# Reading a minibinder's interface with a DUF192 protein

The starting design is a 69-residue minibinder that rests three helices and a central loop against its target, a DUF192 domain-containing protein from a Rhodospirillaceae bacterium. All structures and binding effects here are computed, with nothing measured in the lab.

Target sequence: MKKRLLFFSLIYLMFHQCSYAADFNISKISILRDGFPRHEFVVELATTEQERSLGLMFRKKLPQNRGMLFIYKSERVVRMWMKNTFIPLDMLFLDKNGFITHLVKETRPLSLEIISSMGNVLGVLELLGGTSEKLGIRIGDRVEHVAFGS

Starting binder: MSEEYSHLSEEERKKLLEEELSEVMDSLGTSGKEFDDDQFEKKKKAAKKLVKKYGLPESLYEKLTMGDQ

On the binder's first helix, L21 and M25 lie against target L112 and W81, while S22 and D26 engage target K83. The central loop, G32 through F35, hydrogen-bonds through its backbone to target S53, R79 and W81, and its K33 and E34 form salt bridges with target E126 and R52. The binder's second helix covers target I114, and its third runs beside target E113.

## The helices and the surface around target W81 and L112

What does L to I at position 21 do to the starting design?

Result: A large predicted loss. Binder L21 nestles against target L112, whereas isoleucine only grazes it, and binder L64 loses its own contact with that residue. Isoleucine is just as hydrophobic but branches closer to the backbone, so shape is the likely problem.

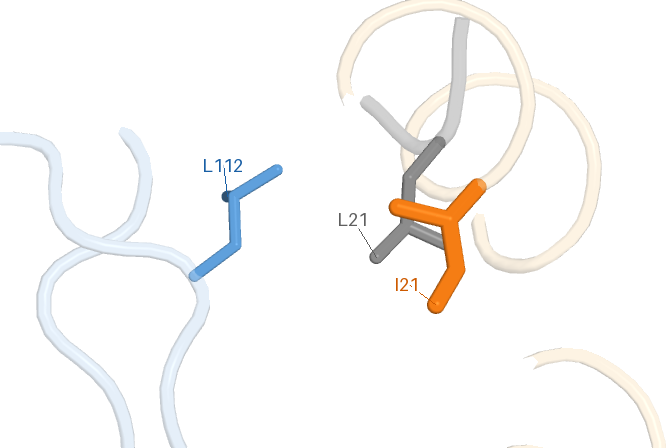
L to I at position 21 beside target L112, with the old side chain gray, the new one orange and the target blue. Each close-up shows one of several predicted models, with close polar atoms joined by dashes; a bond that most other predictions lack is treated as absent in the text.

What about K to F at position 43 together with K to R at position 63?

Result: The design scores above the start and becomes the incumbent, the best so far and the base for further mutations. Binder F43 still lies against target W81 and I114, though it gives up lysine's hydrogen bond to the target L112 backbone. Binder R63 gains a salt bridge to target E113, and the backbone bond with target I114 passes from binder position 63 to L64. Binder E18 also pairs with target R108. A ring on a hydrophobic patch and better charge pairing could each contribute.

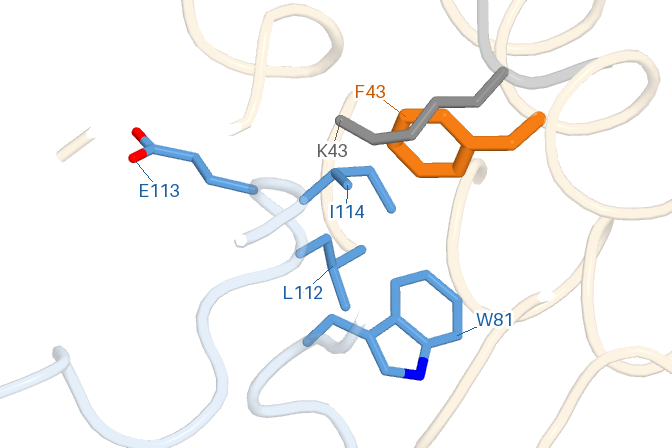
K to F at position 43, with target W81, L112, E113 and I114.

How does the binder take E to M at position 18 and F to W at position 35?

Result: It scores far below the incumbent. Binder E18 had supplied the bridge to target R108, and F35 had fitted against target R79, W81 and I114. The mutant cannot be placed on the target with any confidence, so there are no new contacts to explain the loss.

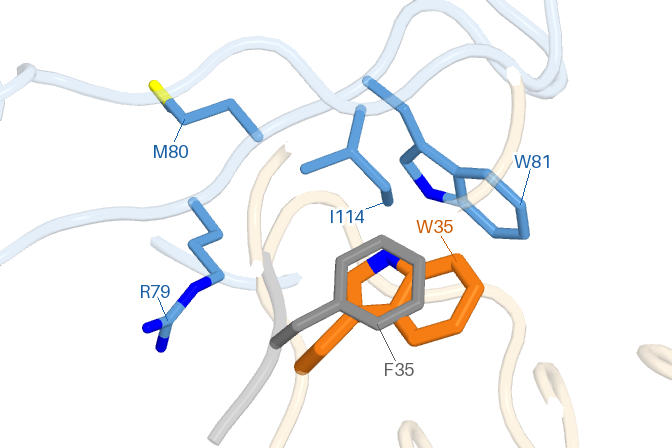
F to W at position 35, with target R79, M80, W81 and I114.

What follows from R to H at position 63 and L to M at position 64, both in the third helix?

Result: The modelled interface deteriorates. Histidine offers target E113 a hydrogen bond in place of arginine's salt bridge. Methionine keeps the backbone bond to target I114 but no longer leans on E113. Both mutations seem to loosen the hold on the same glutamate.

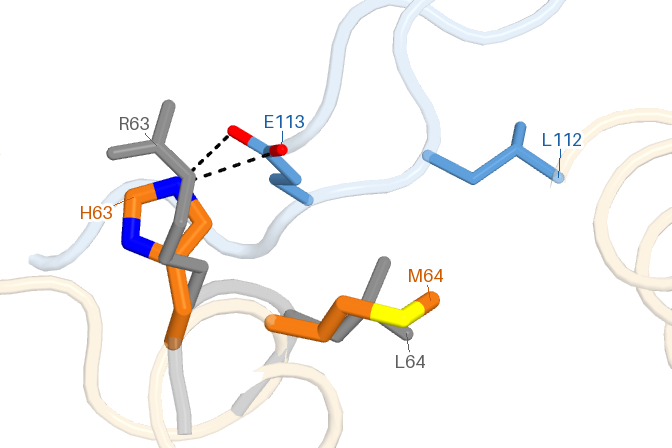
R to H at position 63 and L to M at position 64, near target L112 and E113.

Does anything change with K to R at position 48 and M to N at position 66?

Result: A predicted gain, and both mutations carry forward. Position 48, in the binder's second helix, makes no lasting target contact with either side chain. Binder N66, in the tail, now brushes target I114 and S116, while binder E18 loses its bridge to target R108. These contacts do not explain the improvement.

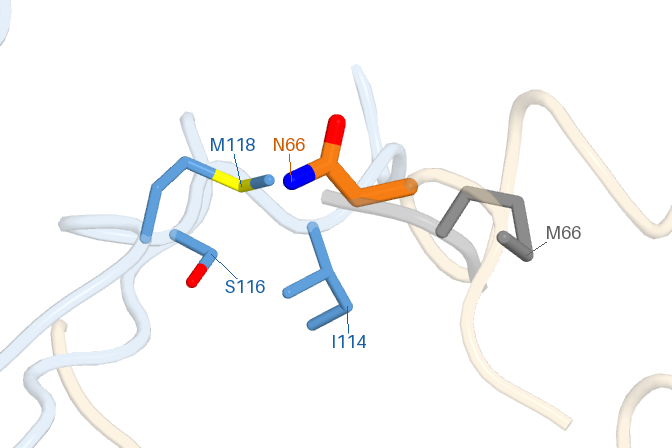
M to N at position 66, with target I114, S116 and M118.

## The central loop and its neighbours

What happens with E to D at position 34?

Result: This design is predicted to bind better and takes over as incumbent. Aspartate keeps the salt bridge to target R52 and the hydrogen bond to target Y72, and adds contact with target M80. Binder F35 now reaches that methionine too, and binder S31 meets target K83. An acid shorter by one carbon may let the loop settle closer.

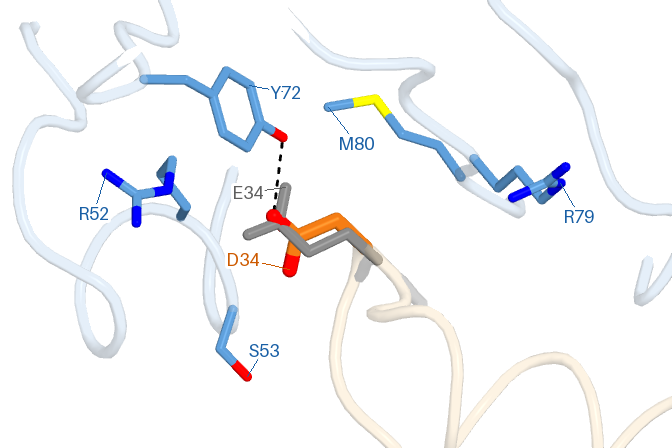
E to D at position 34, with target R52, Y72 and M80.

How does F to L at position 35 compare?

Result: It scores about level with the incumbent, so F35 stays. Leucine preserves the backbone bond to target R79 and the packing against target W81 and I114. It drops the packing with target R79 and M80 and a backbone hydrogen bond to target R76. New contacts elsewhere, including binder T30 against target W81, may compensate.

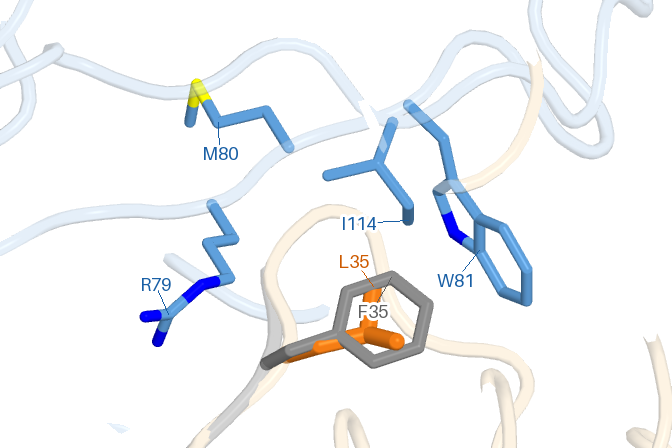
F to L at position 35, with target R79, M80, W81 and I114.

What comes of G to F at position 32 with L to Y at position 64?

Result: The pair is expected to hurt badly. Both positions keep their backbone hydrogen bonds, and the rings add contacts, F32 with target S53 and Y64 with target L112, although binder F35 loses touch with target M80. That hardly accounts for so large a drop. One possibility is that the loop relies on a backbone shape that glycine adopts more easily than other residues.

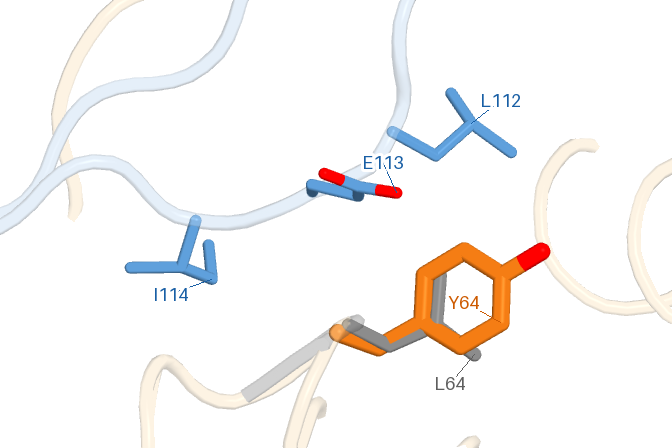
L to Y at position 64, with target L112, E113 and I114.

Where does the design land with D to E at position 34 and F to L at position 35?

Result: The prediction is essentially unchanged, and the incumbent stays. Glutamate retains the polar links to target R52 and Y72, and leucine still covers target W81 and I114, but neither reaches target M80. Binder Q69 gains backbone hydrogen bonds to target R79 and S116. Aspartate's earlier advantage seems to depend on its neighbour, since it does not show beside leucine.

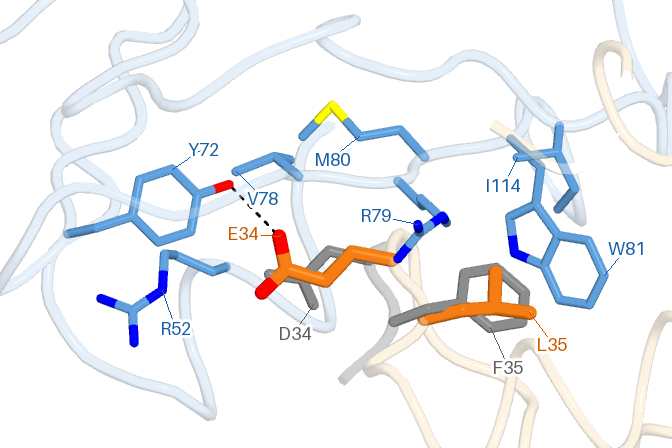
D to E at position 34 and F to L at position 35, with target R52, Y72, M80, W81 and I114.

And F to L at position 35 paired with T to V at position 65?

Result: Neither a predicted gain nor a loss, and neither mutation is kept. Leucine again holds target W81 and I114. Binder position 65 only skims target I114 as either threonine or valine, which suggests that its hydroxyl contributes little.

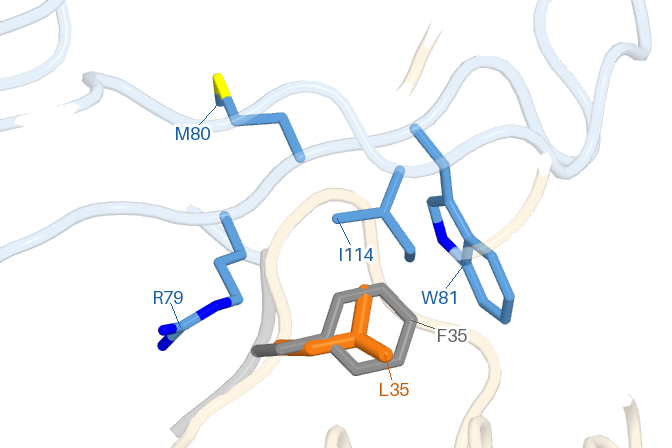
F to L at position 35, beside target R79, M80, W81 and I114.

What is the effect of D to E at position 34 with F to Y at position 40?

Result: The design scores below the incumbent. Tyrosine touches target R79 and I114 just as phenylalanine does. Glutamate loses contact with target M80, binder S31 leaves target K83, and binder K33 loses a hydrogen bond to the target W81 backbone. Undoing the earlier aspartate gain is a plausible cause, though the added hydroxyl may also cost something.

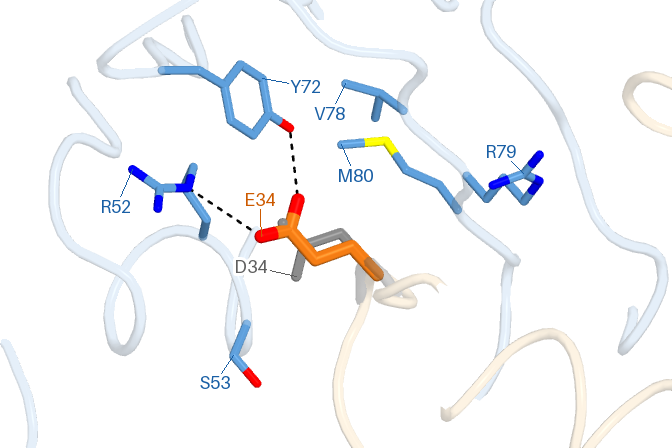
D to E at position 34, with target R52, Y72 and M80.

How do F to M at position 35 and L to Y at position 64 fare together?

Result: This binder is predicted to bind worse. Methionine keeps the backbone bonds and the contacts with target W81 and I114, but not the packing against target R79 and M80. Tyrosine again reaches target L112. Because leucine at binder position 35 sheds the same packing without penalty, suspicion falls on Y64, although no design isolates it.

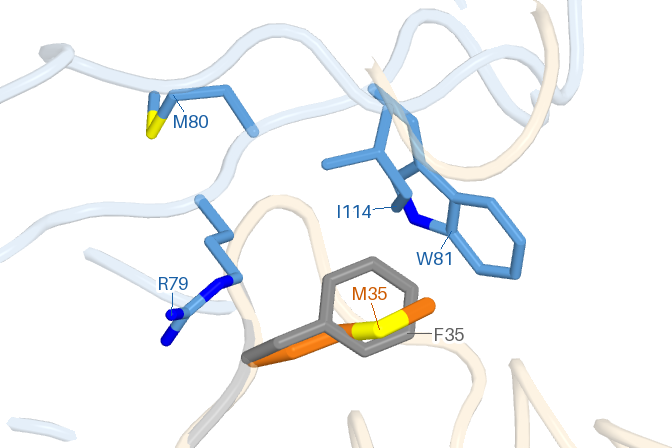
F to M at position 35, with target R79, M80, W81 and I114.

What about S to W at position 22 and F to W at position 35?

Result: The modelled interface deteriorates sharply. Binder W22 trades serine's hydrogen bond to target K83 for packing against target K83 and L112. Binder W35 still meets target W81 but loses target R79, M80 and I114. Backbone bonds from binder G32 to target W81 and from binder K33 to target S53 also disappear, suggesting that the added bulk shifts the loop out of place.

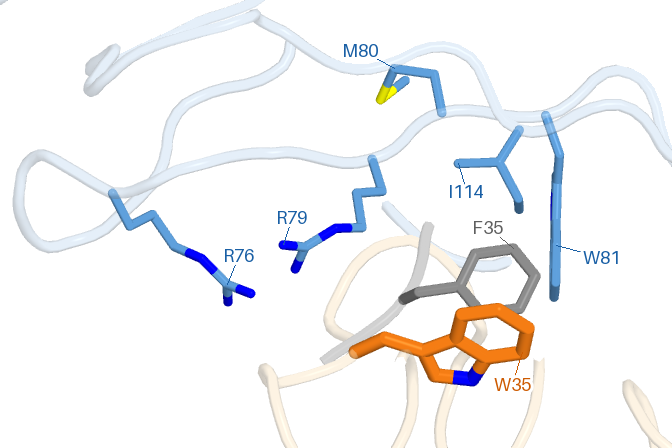
F to W at position 35, with target R76, R79, M80, W81 and I114.

What do K to R at position 33 and F to Y at position 43 bring?

Result: The design roughly ties with the incumbent and is not adopted. Arginine maintains the backbone bonds and the salt bridge to target E126, while touching target M57 instead of F70. Tyrosine keeps a ring against target W81 and I114 and adds a hydrogen bond to the target L112 backbone. Both swaps appear to preserve the chemistry that matters.

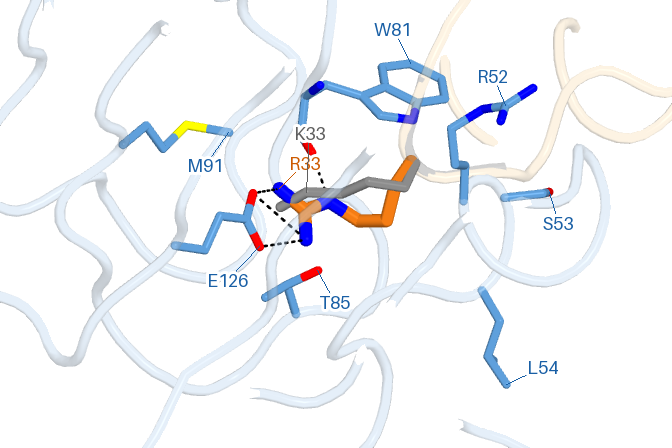
K to R at position 33, with target S53, W81 and E126.

How does the loop respond to D to Y at position 34?

Result: A predicted loss. Tyrosine spreads over target R52, S53, Y72 and M80 and hydrogen-bonds to target E49, but it forfeits the salt bridge to R52 and the hydrogen bond to Y72. Broader contact apparently cannot replace a negative charge beside the target's arginine.

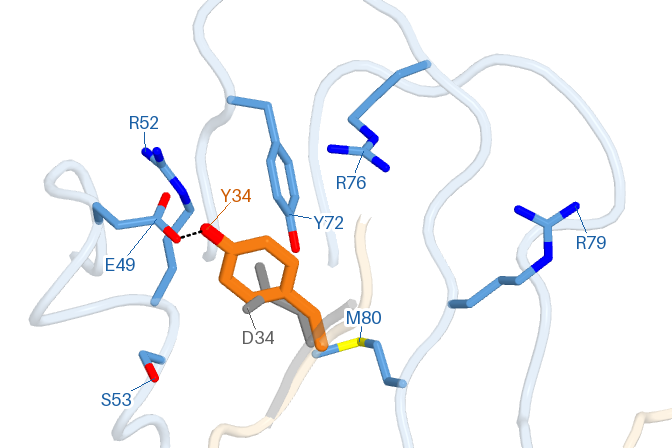
D to Y at position 34, with target E49, R52, S53, Y72 and M80.

## The tail and the loop over target W81

Does Q to R at position 69, the binder's C-terminus, make a difference?

Result: The prediction hardly moves, and Q69 remains. Neither side chain settles against the target, so the added charge probably has nothing to act on.

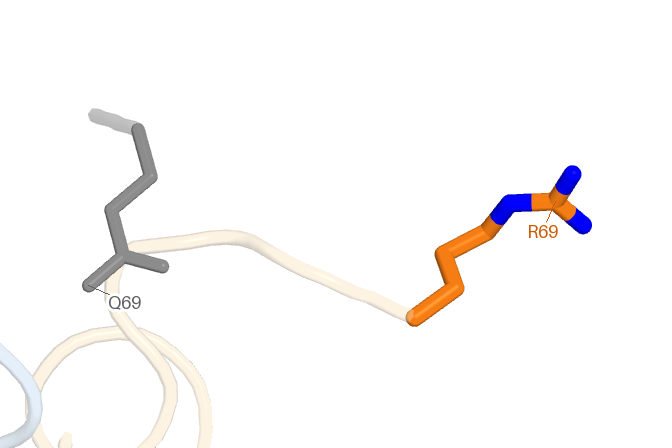
Q to R at position 69, with the old binder overlaid on the new pose and no target residue near enough to draw.

What happens with G to L at position 32 and F to Q at position 35?

Result: The design is predicted to bind far worse. Leucine keeps the backbone bond to target W81 and adds contact with target S53. Glutamine retains the backbone bond to target R79 but none of phenylalanine's packing. A polar amide probably suits this hydrophobic patch poorly, and replacing glycine may add to the cost.

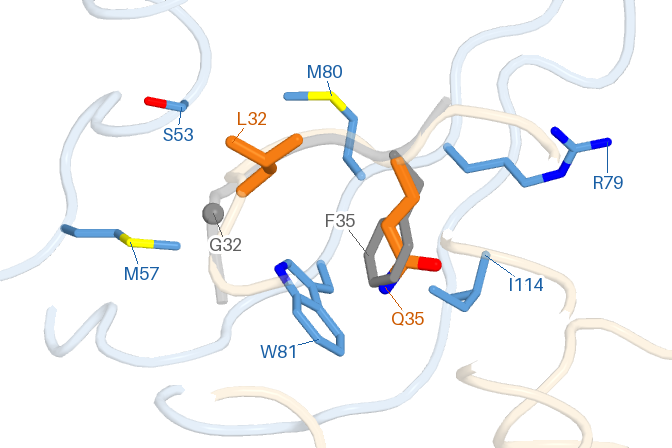
G to L at position 32 and F to Q at position 35, with target S53, R79, M80, W81 and I114.

## The whole interface

The best design scores far above the start, and its modelled interface is a confident one. It carries K to F at position 43, K to R at positions 63 and 48, M to N at position 66, and E to D at position 34.

Final binder: MSEEYSHLSEEERKKLLEEELSEVMDSLGTSGKDFDDDQFEKFKKAARKLVKKYGLPESLYERLTNGDQ

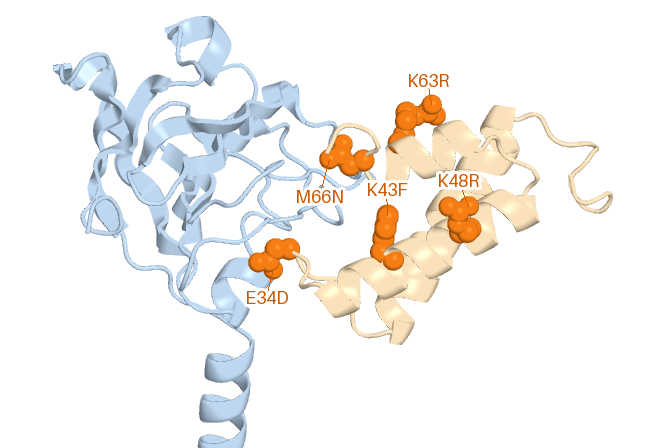
The final complex, with the target pale blue, the binder pale orange and the side chains that differ from the start as orange spheres.

The predictions favor a binder whose central loop pairs its backbone with target S53, R79 and W81. Within that loop, they favor a positive residue at position 33 for target E126, an acid at 34 for target R52 and Y72, and phenylalanine or leucine at 35 for target W81 and I114. Beside F35, the preferred acid is aspartate.

On the binder's helices, they favor leucine at 21 against target L112, and the combination of an aromatic ring at 43 over target W81 and I114 with arginine at 63 facing target E113. Binder R48 and N66 are expected to help as a pair, for unclear reasons.

The clearest things to avoid are isoleucine at binder position 21 and tyrosine at 34, each a predicted loss on its own. Bulky replacements for binder G32, tryptophan or glutamine at 35, and tyrosine at 64 also look unfavorable, though each appears only alongside another mutation. In these models, matching shape and charge seems to count for more than touching more of the target.